Substitutions in an antibody Fv against a WYL domain-containing protein

The target is a WYL domain-containing protein from an unclassified Bacillus: MNSTLLRSLKEDSLLEIIYLSEKGQVSQRRIQVLDLTEEYVRAYCFLRKTNRTFKISNILSCRISSQRYKYSG

The starting Fv, with its heavy chain (HC) and light chain (LC) each numbered sequentially, is: VH: EVQLVESGGALVQPGRSLRLSCAASGFTSKRNIMHWVRQAPGKGLEWVSGIDESINWIGYADSVKGRFTISRDNAKNSLYLQVNSLRAEDTALYYCVKTSTTISDSSLTYQLYVYWGQGTLVTVSS VL: DIVMTQFPLSLPVTPGEPASISCRSSQSYLDDDDVSTVDWYLQKPGQSPQLLIYLLSNRASGVPDRFSGSGSGTDFTLKISRVEAEDVGVYYCMQDQGEWTFGQGTRLEIK

This is the structural model for those sequences.
Amino acid sequence: MNSTLLRSLKEDSLLEIIYLSEKGQVSQRRIQVLDLTEEYVRAYCFLRKTNRTFKISNILSCRISSQRYKYSG
Amino acid sequence: EVQLVESGGALVQPGRSLRLSCAASGFTSKRNIMHWVRQAPGKGLEWVSGIDESINWIGYADSVKGRFTISRDNAKNSLYLQVNSLRAEDTALYYCVKTSTTISDSSLTYQLYVYWGQGTLVTVSS
Amino acid sequence: DIVMTQFPLSLPVTPGEPASISCRSSQSYLDDDDVSTVDWYLQKPGQSPQLLIYLLSNRASGVPDRFSGSGSGTDFTLKISRVEAEDVGVYYCMQDQGEWTFGQGTRLEIK
Repeated sequence: MNSTLLRSLKEDSLLEIIYLSEKGQVSQRRIQVLDLTEEYVRAYCFLRKTNRTFKISNILSCRISSQRYKYSG
Repeated sequence: EVQLVESGGALVQPGRSLRLSCAASGFTSKRNIMHWVRQAPGKGLEWVSGIDESINWIGYADSVKGRFTISRDNAKNSLYLQVNSLRAEDTALYYCVKTSTTISDSSLTYQLYVYWGQGTLVTVSS
Repeated sequence: DIVMTQFPLSLPVTPGEPASISCRSSQSYLDDDDVSTVDWYLQKPGQSPQLLIYLLSNRASGVPDRFSGSGSGTDFTLKISRVEAEDVGVYYCMQDQGEWTFGQGTRLEIK
């Protein structure tokens, strides 16, 4: 888990995560990692279109995406 | 060695325009997230605009939307802020800001760095 | 819209004594299912701002152990366990949502 997050930050790669909210809701997020600590990930969240902080212990799964995000004009 | 150098600040009348520039050097990271932050004399910090080309994101503070335009020239490793229709409340020292993350391969750790220039002064006065 | 409110705005401290600065974010449309954090900056007299703490509690490079950050929800705190003369300046909390929102600043002075 942490090695995948660190690799995403190092390589500027998009991640796909399954995230468990504090309310117990599960969601899929596409994110671009900005900062990483032992407890938290700060990332741009494509679902929310803003920077969000994710608690690492609540990330149920993550994988590096092979696709780059594009804005359509 | 890592440097951000702002320029283009001047004393101008209300309604005029300026182009602020920031030359970046000494950075090795491919990620290029940069911001403009301003500080009116004797006042606090106010975020103005930011750009993250890796996700095609540009943001502006509400106080400057429609009047200011952020842009980059990657060939010159430069950040710009076109400031139009200047008002007295735009008087401030304008900082160029760049975030950078260093990852140590030997310890598998990371560190956030936030670099600030010295600022370029814009004074809007009749 | 996020508004960051700092308290106190002016903080005179005797050298060697602790200091505590509070920062409160508004909740006008924050999403309850995400974790809120802040970053802290110090602007020493005549200098550009410098990062002290990021993502709530993580010290930036070169920041002494006497600085610590904590908080949850909308309430955040920066503590200095023993204030030194070099700590004089204005402290800002900041929340990053792509756009940056700074608090008004807390001026720390040695009395």

All structures and binding effects here are predictions from modelled interfaces, not measurements.

Step 1. As for HC S54L+I55V, the binder ends up with better predicted binding. In CDR-H2, HC Ser54 only grazes target Asp12, whereas the longer leucine lies against Asp12 and Gln32. HC Val55 keeps the isoleucine's contacts with target Gln32, Tyr44 and Phe46 and adds a backbone hydrogen bond to Tyr69. Fuller packing by this loop may outweigh the packing that HC Arg31 loses. Both substitutions enter the parent, the best design so far.

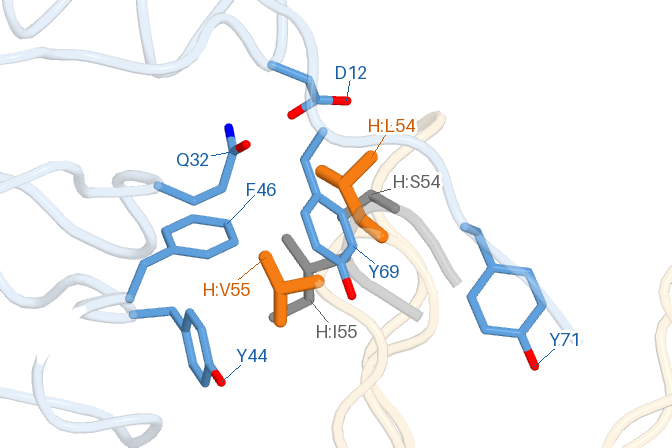
HC S54L+I55V, with old side chains in gray, new ones in orange, and target Asp12, Gln32, Tyr44, Phe46, Tyr69 and Tyr71 in blue. Throughout, dashed lines are the polar contacts of just the one model drawn; the discussion ignores those that don't recur across predictions.

Step 2. With LC T37I+L55E in place, the binder is predicted to fall far below the parent. In the parent, LC Thr37 (CDR-L1) rests on target Tyr40, and LC Leu55 (CDR-L2) on target Thr37 and Arg42. The variant cannot be placed reliably, so its contacts are unknown, although burying a charge where leucine sits could be costly. The parent stays, as it does whenever a step brings no improvement.

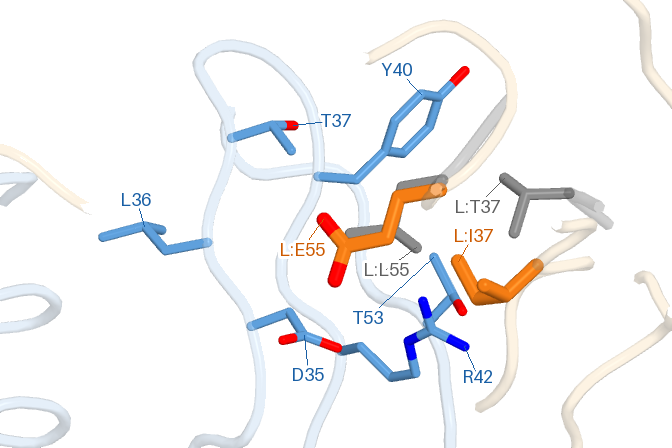
LC T37I+L55E laid onto the parent's pose, near target Asp35, Leu36, Thr37, Tyr40, Arg42 and Thr53.

Step 3. If HC E53D+L108N goes ahead, the parent is expected to be much the better binder. Shortening HC Glu53 in CDR-H2 removes a marginal contact with target Tyr71, while HC position 108 in CDR-H3 skims target Leu6 either way. The cost may be indirect, since neighbouring HC Leu54 and Val55 lose their packing against target Gln32 and Phe46, respectively.

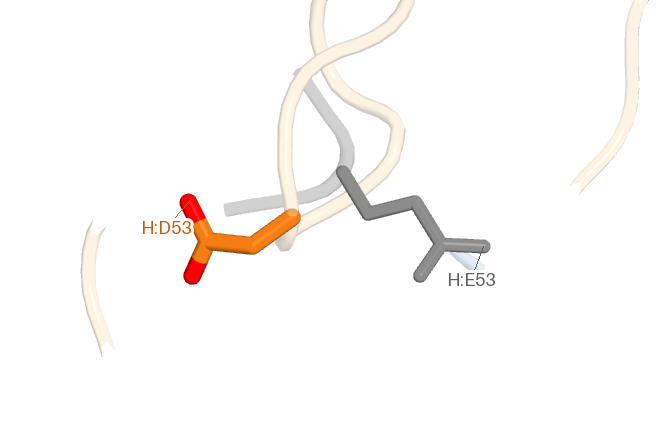
HC E53D, with the parent laid onto the new pose and no target residue close enough to draw.

Step 4. As for LC Y54K+D96S, predicted binding ends up about where it was. Framework LC Tyr54 lies against target Thr37, and the lysine instead forms a salt bridge with target Asp35. In CDR-L3, serine gives up LC Asp96's salt bridge to target Arg42 and hydrogen bond to target Asn51. One charge pair may compensate for the other.

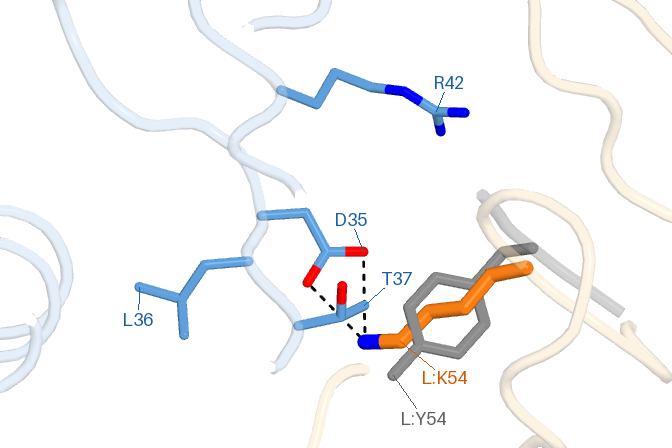
LC Y54K beside target Asp35, Leu36, Thr37 and Arg42.

Step 5. With HC I33M+N56E in place, the modelled binder greatly underperforms the parent. Methionine in CDR-H1 settles against target Leu34, which isoleucine hardly reaches. However, HC Asn56 in CDR-H2 contacts target Tyr69 and Tyr71, whereas glutamate only brushes Ser72. HC Asp105 also loses its salt bridge to target Lys10. The new negative charge may be poorly accommodated, but neither substitution is tested alone.

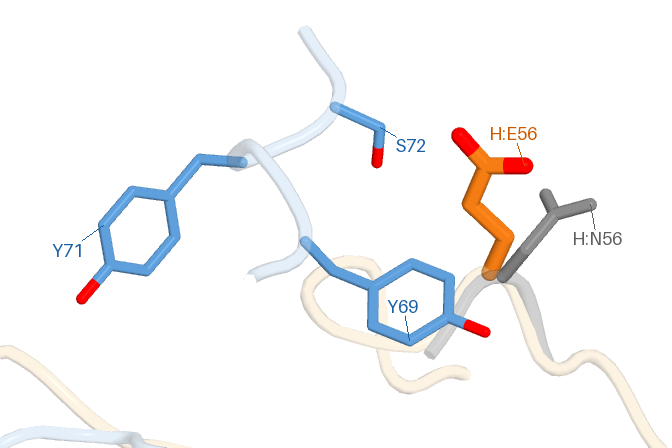
HC N56E with target Tyr69, Tyr71 and Ser72.

Step 6. If HC E53R + LC N58L goes ahead, the parent will be by far the better binder in the predictions. The arginine forms a salt bridge with target Asp12, while the leucine in CDR-L2 loses LC Asn58's contact with target Thr37. The pose shifts, and HC Val55 comes off target Gln32, Tyr44 and Phe46. A new salt bridge apparently cannot repay the loss of that packing.

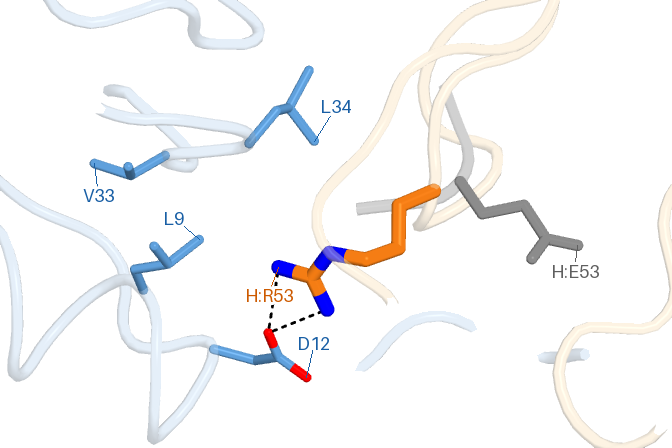
HC E53R, with the parent laid onto the new pose, near target Leu9, Asp12, Val33 and Leu34.

Step 7. As for HC K30N+I103V, the binder ends up with worse predicted binding. HC position 30 in CDR-H1 only grazes target Asp12, before and after. HC Ile103 in CDR-H3 spans target Leu6, Leu9 and Lys10 on a helix, but the smaller valine keeps only Lys10. HC Thr101 also loses its hydrogen bond to target Asp35, so the cause need not be the smaller side chain itself.

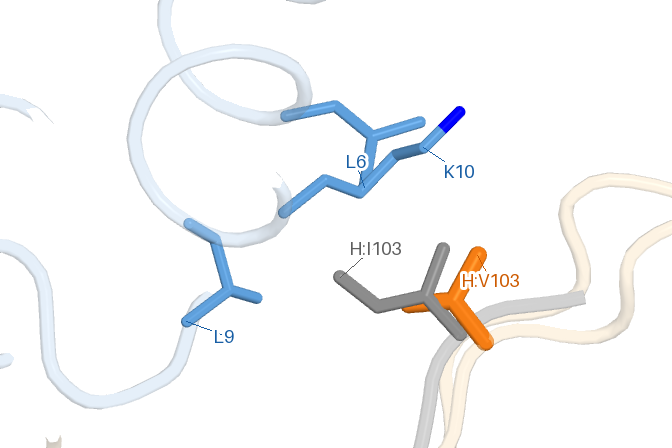
HC I103V facing target Leu6, Leu9 and Lys10.

Step 8. With HC N56G+Y110A in place, the binder is predicted to outperform the parent by a wide margin. Glycine gives up HC Asn56's contacts with target Tyr69 and Tyr71. In CDR-H3, HC Tyr110 touches target Leu6, Leu36 and Thr37, and alanine retains only Leu36. Elsewhere, HC Ile33 gains packing against target Leu34, as do LC Asp31 and Asp33 against target Arg52. Less bulk and a more flexible backbone may let the Fv seat better, though neither substitution can be credited alone. Both join the parent.

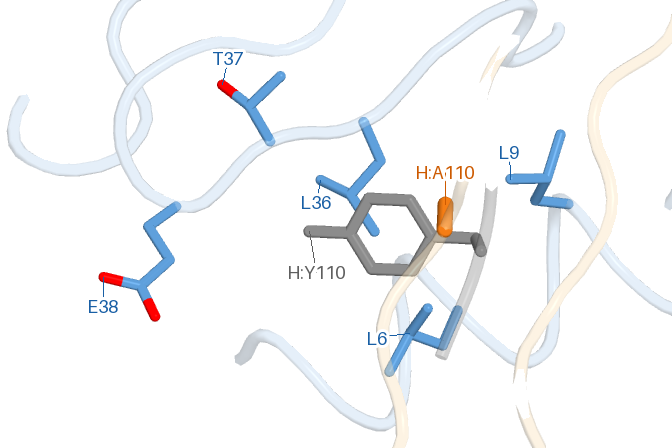
HC Y110A among target Leu6, Leu9, Leu36, Thr37 and Glu38.

Step 9. If HC A110S + LC Y29P goes ahead, the parent will be roughly matched in predicted binding. The serine exchanges alanine's packing against target Leu36 for hydrogen bonds to that residue's backbone. Proline in CDR-L1 loses LC Tyr29's contact with target Glu22, while HC Leu108 and Thr109 gain contacts. These changes may balance, or each may matter little.

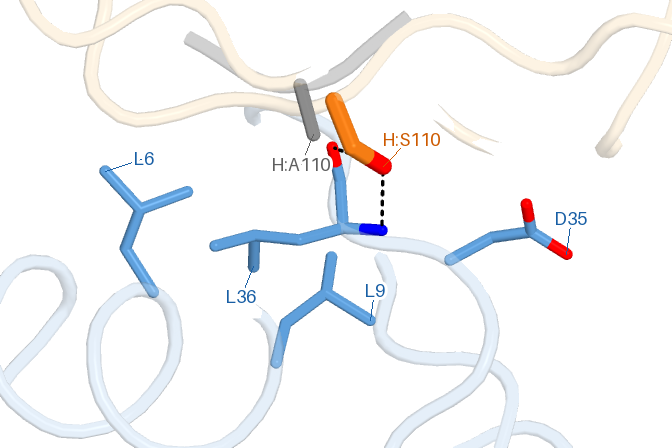
HC A110S near target Leu6, Leu9, Asp35 and Leu36.

Step 10. As for LC D31G+D32S, the binder is expected to bind about as well as before. In CDR-L1, LC Asp31's salt bridges to target Arg48 and Arg52 give way to a glycine backbone hydrogen bond with target Lys23. LC Ser32 loses the aspartate's contact with target Ser21. LC Asp34 now pairs with target Arg52, which suggests that this loop's aspartates can cover for one another.

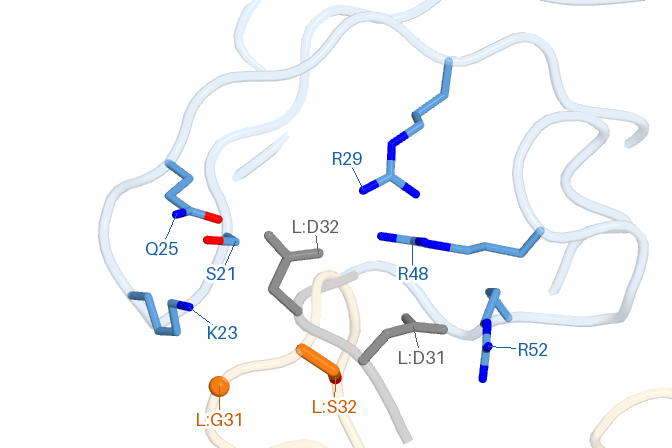
LC D31G+D32S with target Ser21, Lys23, Gln25, Arg29, Arg48 and Arg52.

Step 11. With HC I103V + LC D34T in place, the binder roughly matches the parent's computed binding. Here valine reaches target Leu6 as well as the isoleucine's partners, Leu9 and Lys10, so it can cover the helix in this parent. LC Thr34 keeps the aspartate's packing against target Arg52 and trades a hydrogen bond to the target Thr53 backbone for contact with Phe54, plausibly an even exchange.

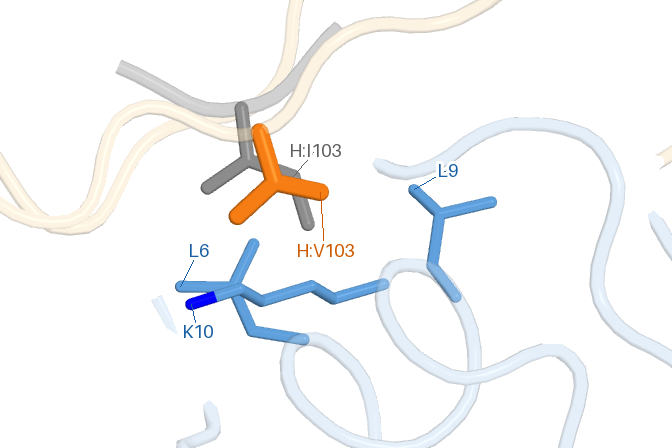
HC I103V alongside target Leu6, Leu9 and Lys10.

Step 12. If LC Y29S+D32Q goes ahead, the variant is predicted to be about level with the parent. LC Tyr29 and Asp32 rest on target Glu22 and Ser21, respectively, and neither replacement holds a lasting contact. LC Asp33 also loses its salt bridge to target Arg52. This part of CDR-L1 seems to have contacts to spare.

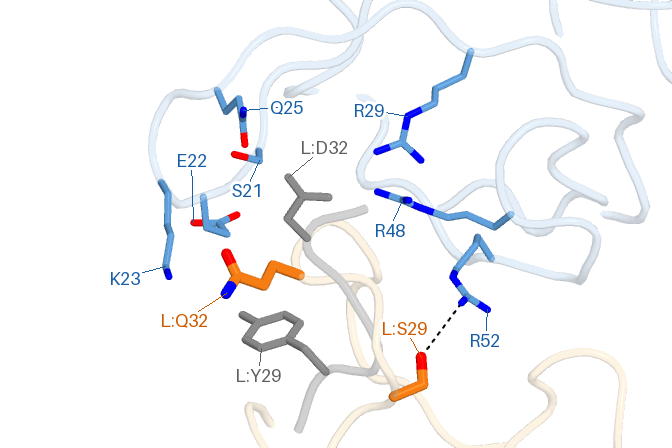
LC Y29S+D32Q near target Ser21, Glu22, Lys23, Arg29, Arg48 and Arg52.

Step 13. As for HC D52G + LC L55V, predicted binding ends up far worse. HC Asp52 in CDR-H2 scarcely reaches target Leu34, and glycine makes no stable contact. LC Val55 retains the leucine's partners, target Thr37, Tyr40 and Arg42, so the direct contacts do not explain the drop. Seating may suffer, as other residues lose packing against target Leu34, Leu36 and Tyr40.

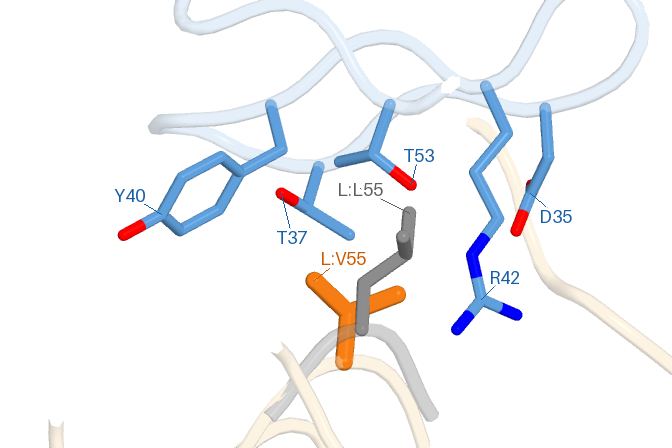
LC L55V among target Asp35, Thr37, Tyr40, Arg42 and Thr53.

Step 14. With HC G56A+T101V in place, the binder is predicted to underperform the parent. The alanine merely brushes target Tyr71. In CDR-H3, HC Thr101 lies against target Leu9 and hydrogen-bonds to target Asp35 and the Leu34 backbone. Valine has a similar shape and touches Leu9 and Asp35, but it lacks the hydroxyl and makes neither bond. That is a likely cost, though replacing glycine may contribute.

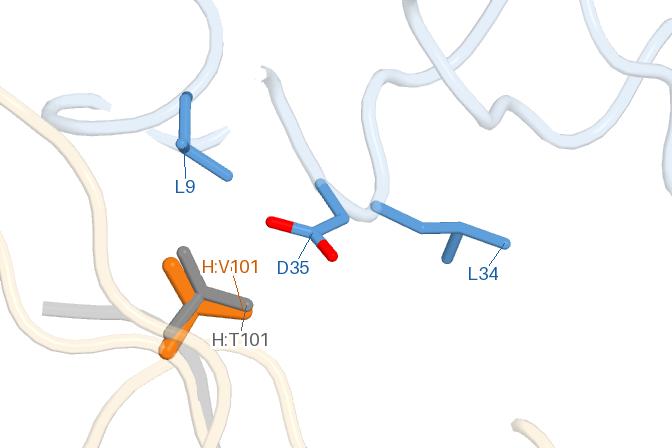
HC T101V beside target Leu9, Leu34 and Asp35.

Step 15. If HC I33W + LC D39E goes ahead, the parent is expected to remain the better binder. Tryptophan extends HC Ile33's contact with target Leu34 to Tyr44 and Asn51. In CDR-L1, glutamate keeps LC Asp39's charge but loses its salt bridge to target Arg42. That bridge may need the shorter side chain, or the bulky ring may disturb the fit.

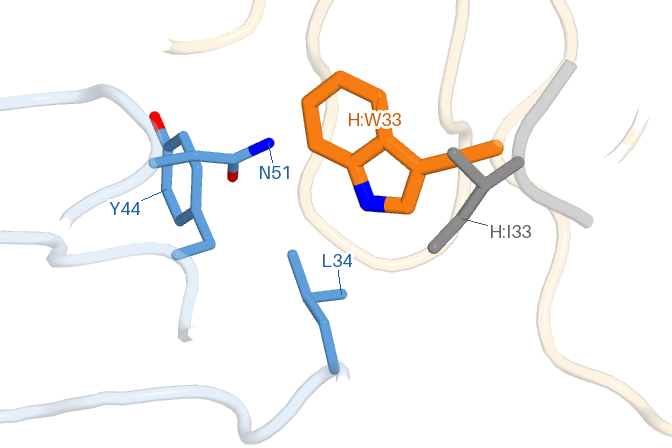
HC I33W with target Leu34, Tyr44 and Asn51.

Step 16. As for HC T101G + LC L55Y, the binder ends up much weaker in the predictions. Glycine loses HC Thr101's packing against target Leu9 and its hydrogen bonds to Leu34 and Asp35. LC Tyr55 keeps target Thr37 and Arg42 but exchanges Tyr40 for Asp35. The missing hydroxyl and a ring too large for the leucine's site are both plausible causes.

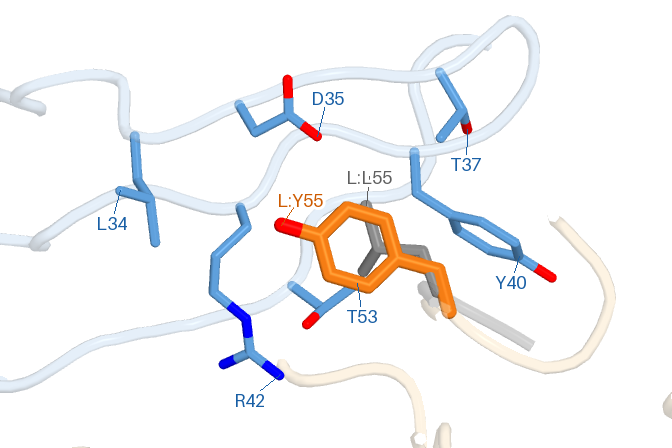
LC L55Y among target Leu34, Asp35, Thr37, Tyr40, Arg42 and Thr53.

Step 17. With LC D32K+D34T in place, the modelled binder is about equal to the parent. LC Asp32 rests on target Ser21, whereas lysine only skims Ser21 and Glu22, which may be why the charge reversal is tolerated. LC Thr34 again swaps a hydrogen bond to target Thr53 for contact with Phe54.

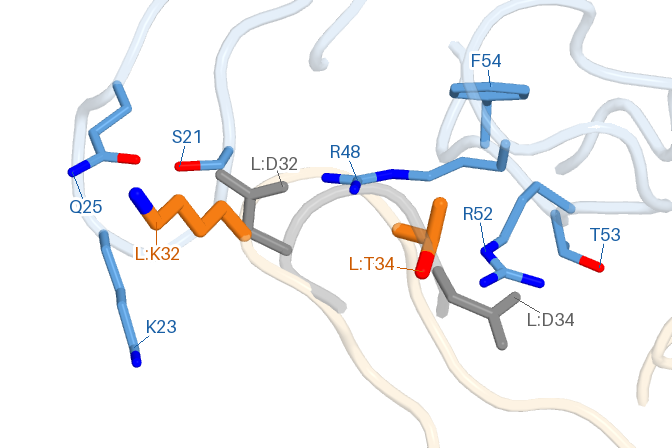
LC D32K+D34T near target Ser21, Lys23, Arg48, Arg52, Thr53 and Phe54.

Step 18. If HC I103G + LC Y54S goes ahead, the parent's predicted binding will be roughly matched. Glycine gives up HC Ile103's packing against target Leu9 and Lys10, and serine gives up LC Tyr54's against target Thr37. New contacts may compensate, with HC Leu108 meeting target Asn2 and Ser3, and HC Thr109 meeting target Thr37.

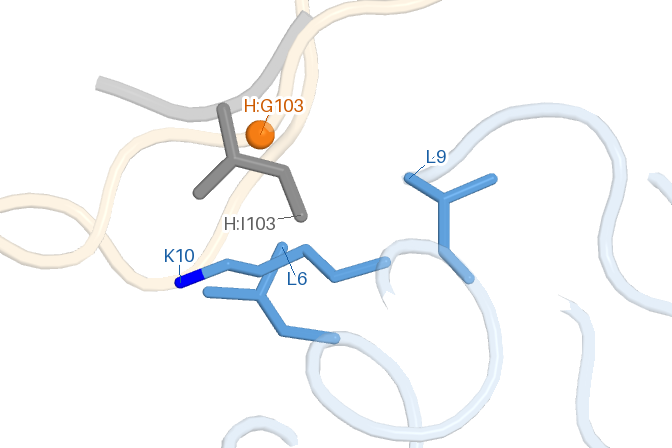
HC I103G facing target Leu6, Leu9 and Lys10.

The best design overall comes from step 8 and carries HC S54L+I55V+N56G+Y110A with an unchanged LC. Its interface is modelled with confidence, and it is predicted to bind far better than the starting Fv. Its sequence is: VH: EVQLVESGGALVQPGRSLRLSCAASGFTSKRNIMHWVRQAPGKGLEWVSGIDELVGWIGYADSVKGRFTISRDNAKNSLYLQVNSLRAEDTALYYCVKTSTTISDSSLTAQLYVYWGQGTLVTVSS VL: DIVMTQFPLSLPVTPGEPASISCRSSQSYLDDDDVSTVDWYLQKPGQSPQLLIYLLSNRASGVPDRFSGSGSGTDFTLKISRVEAEDVGVYYCMQDQGEWTFGQGTRLEIK

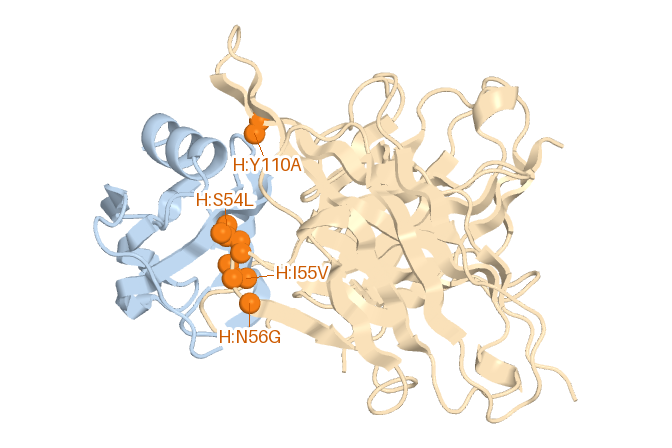
The whole final complex, with the target in pale blue, the binder in pale orange and the side chains that differ from the start as orange spheres.

Against this target, the predictions favor nonpolar CDR-H2 side chains, HC Leu54 and Val55, over the patch formed by target Asp12, Gln32, Tyr44 and Phe46. They also favor glycine at HC 56 together with a small residue, alanine or serine, at HC 110 beside target Leu36. Along the target's strands, the preferred designs keep HC Thr101 for its hydrogen bonds to Leu34 and Asp35, a medium-sized nonpolar LC Leu55 against target Thr37, Tyr40 and Arg42, and a short acidic LC Asp39 paired with target Arg42. Because the substitutions come in pairs, each of these assignments is an inference.

An acidic CDR-L1, notably LC Asp33, complements target Arg29, Arg48 and Arg52, although the predictions tolerate the changes tried at LC 29, 31, 32 and 34. LC 54 is similarly permissive, as is HC 103 in the final design. The predictions disfavor designs with a charged, smaller or aromatic residue at LC 55, no hydroxyl at HC 101, glutamate at HC 56, or a bulkier side chain at HC 33. They also favor leaving HC Asp52 and Glu53 alone, even though these hardly reach the target.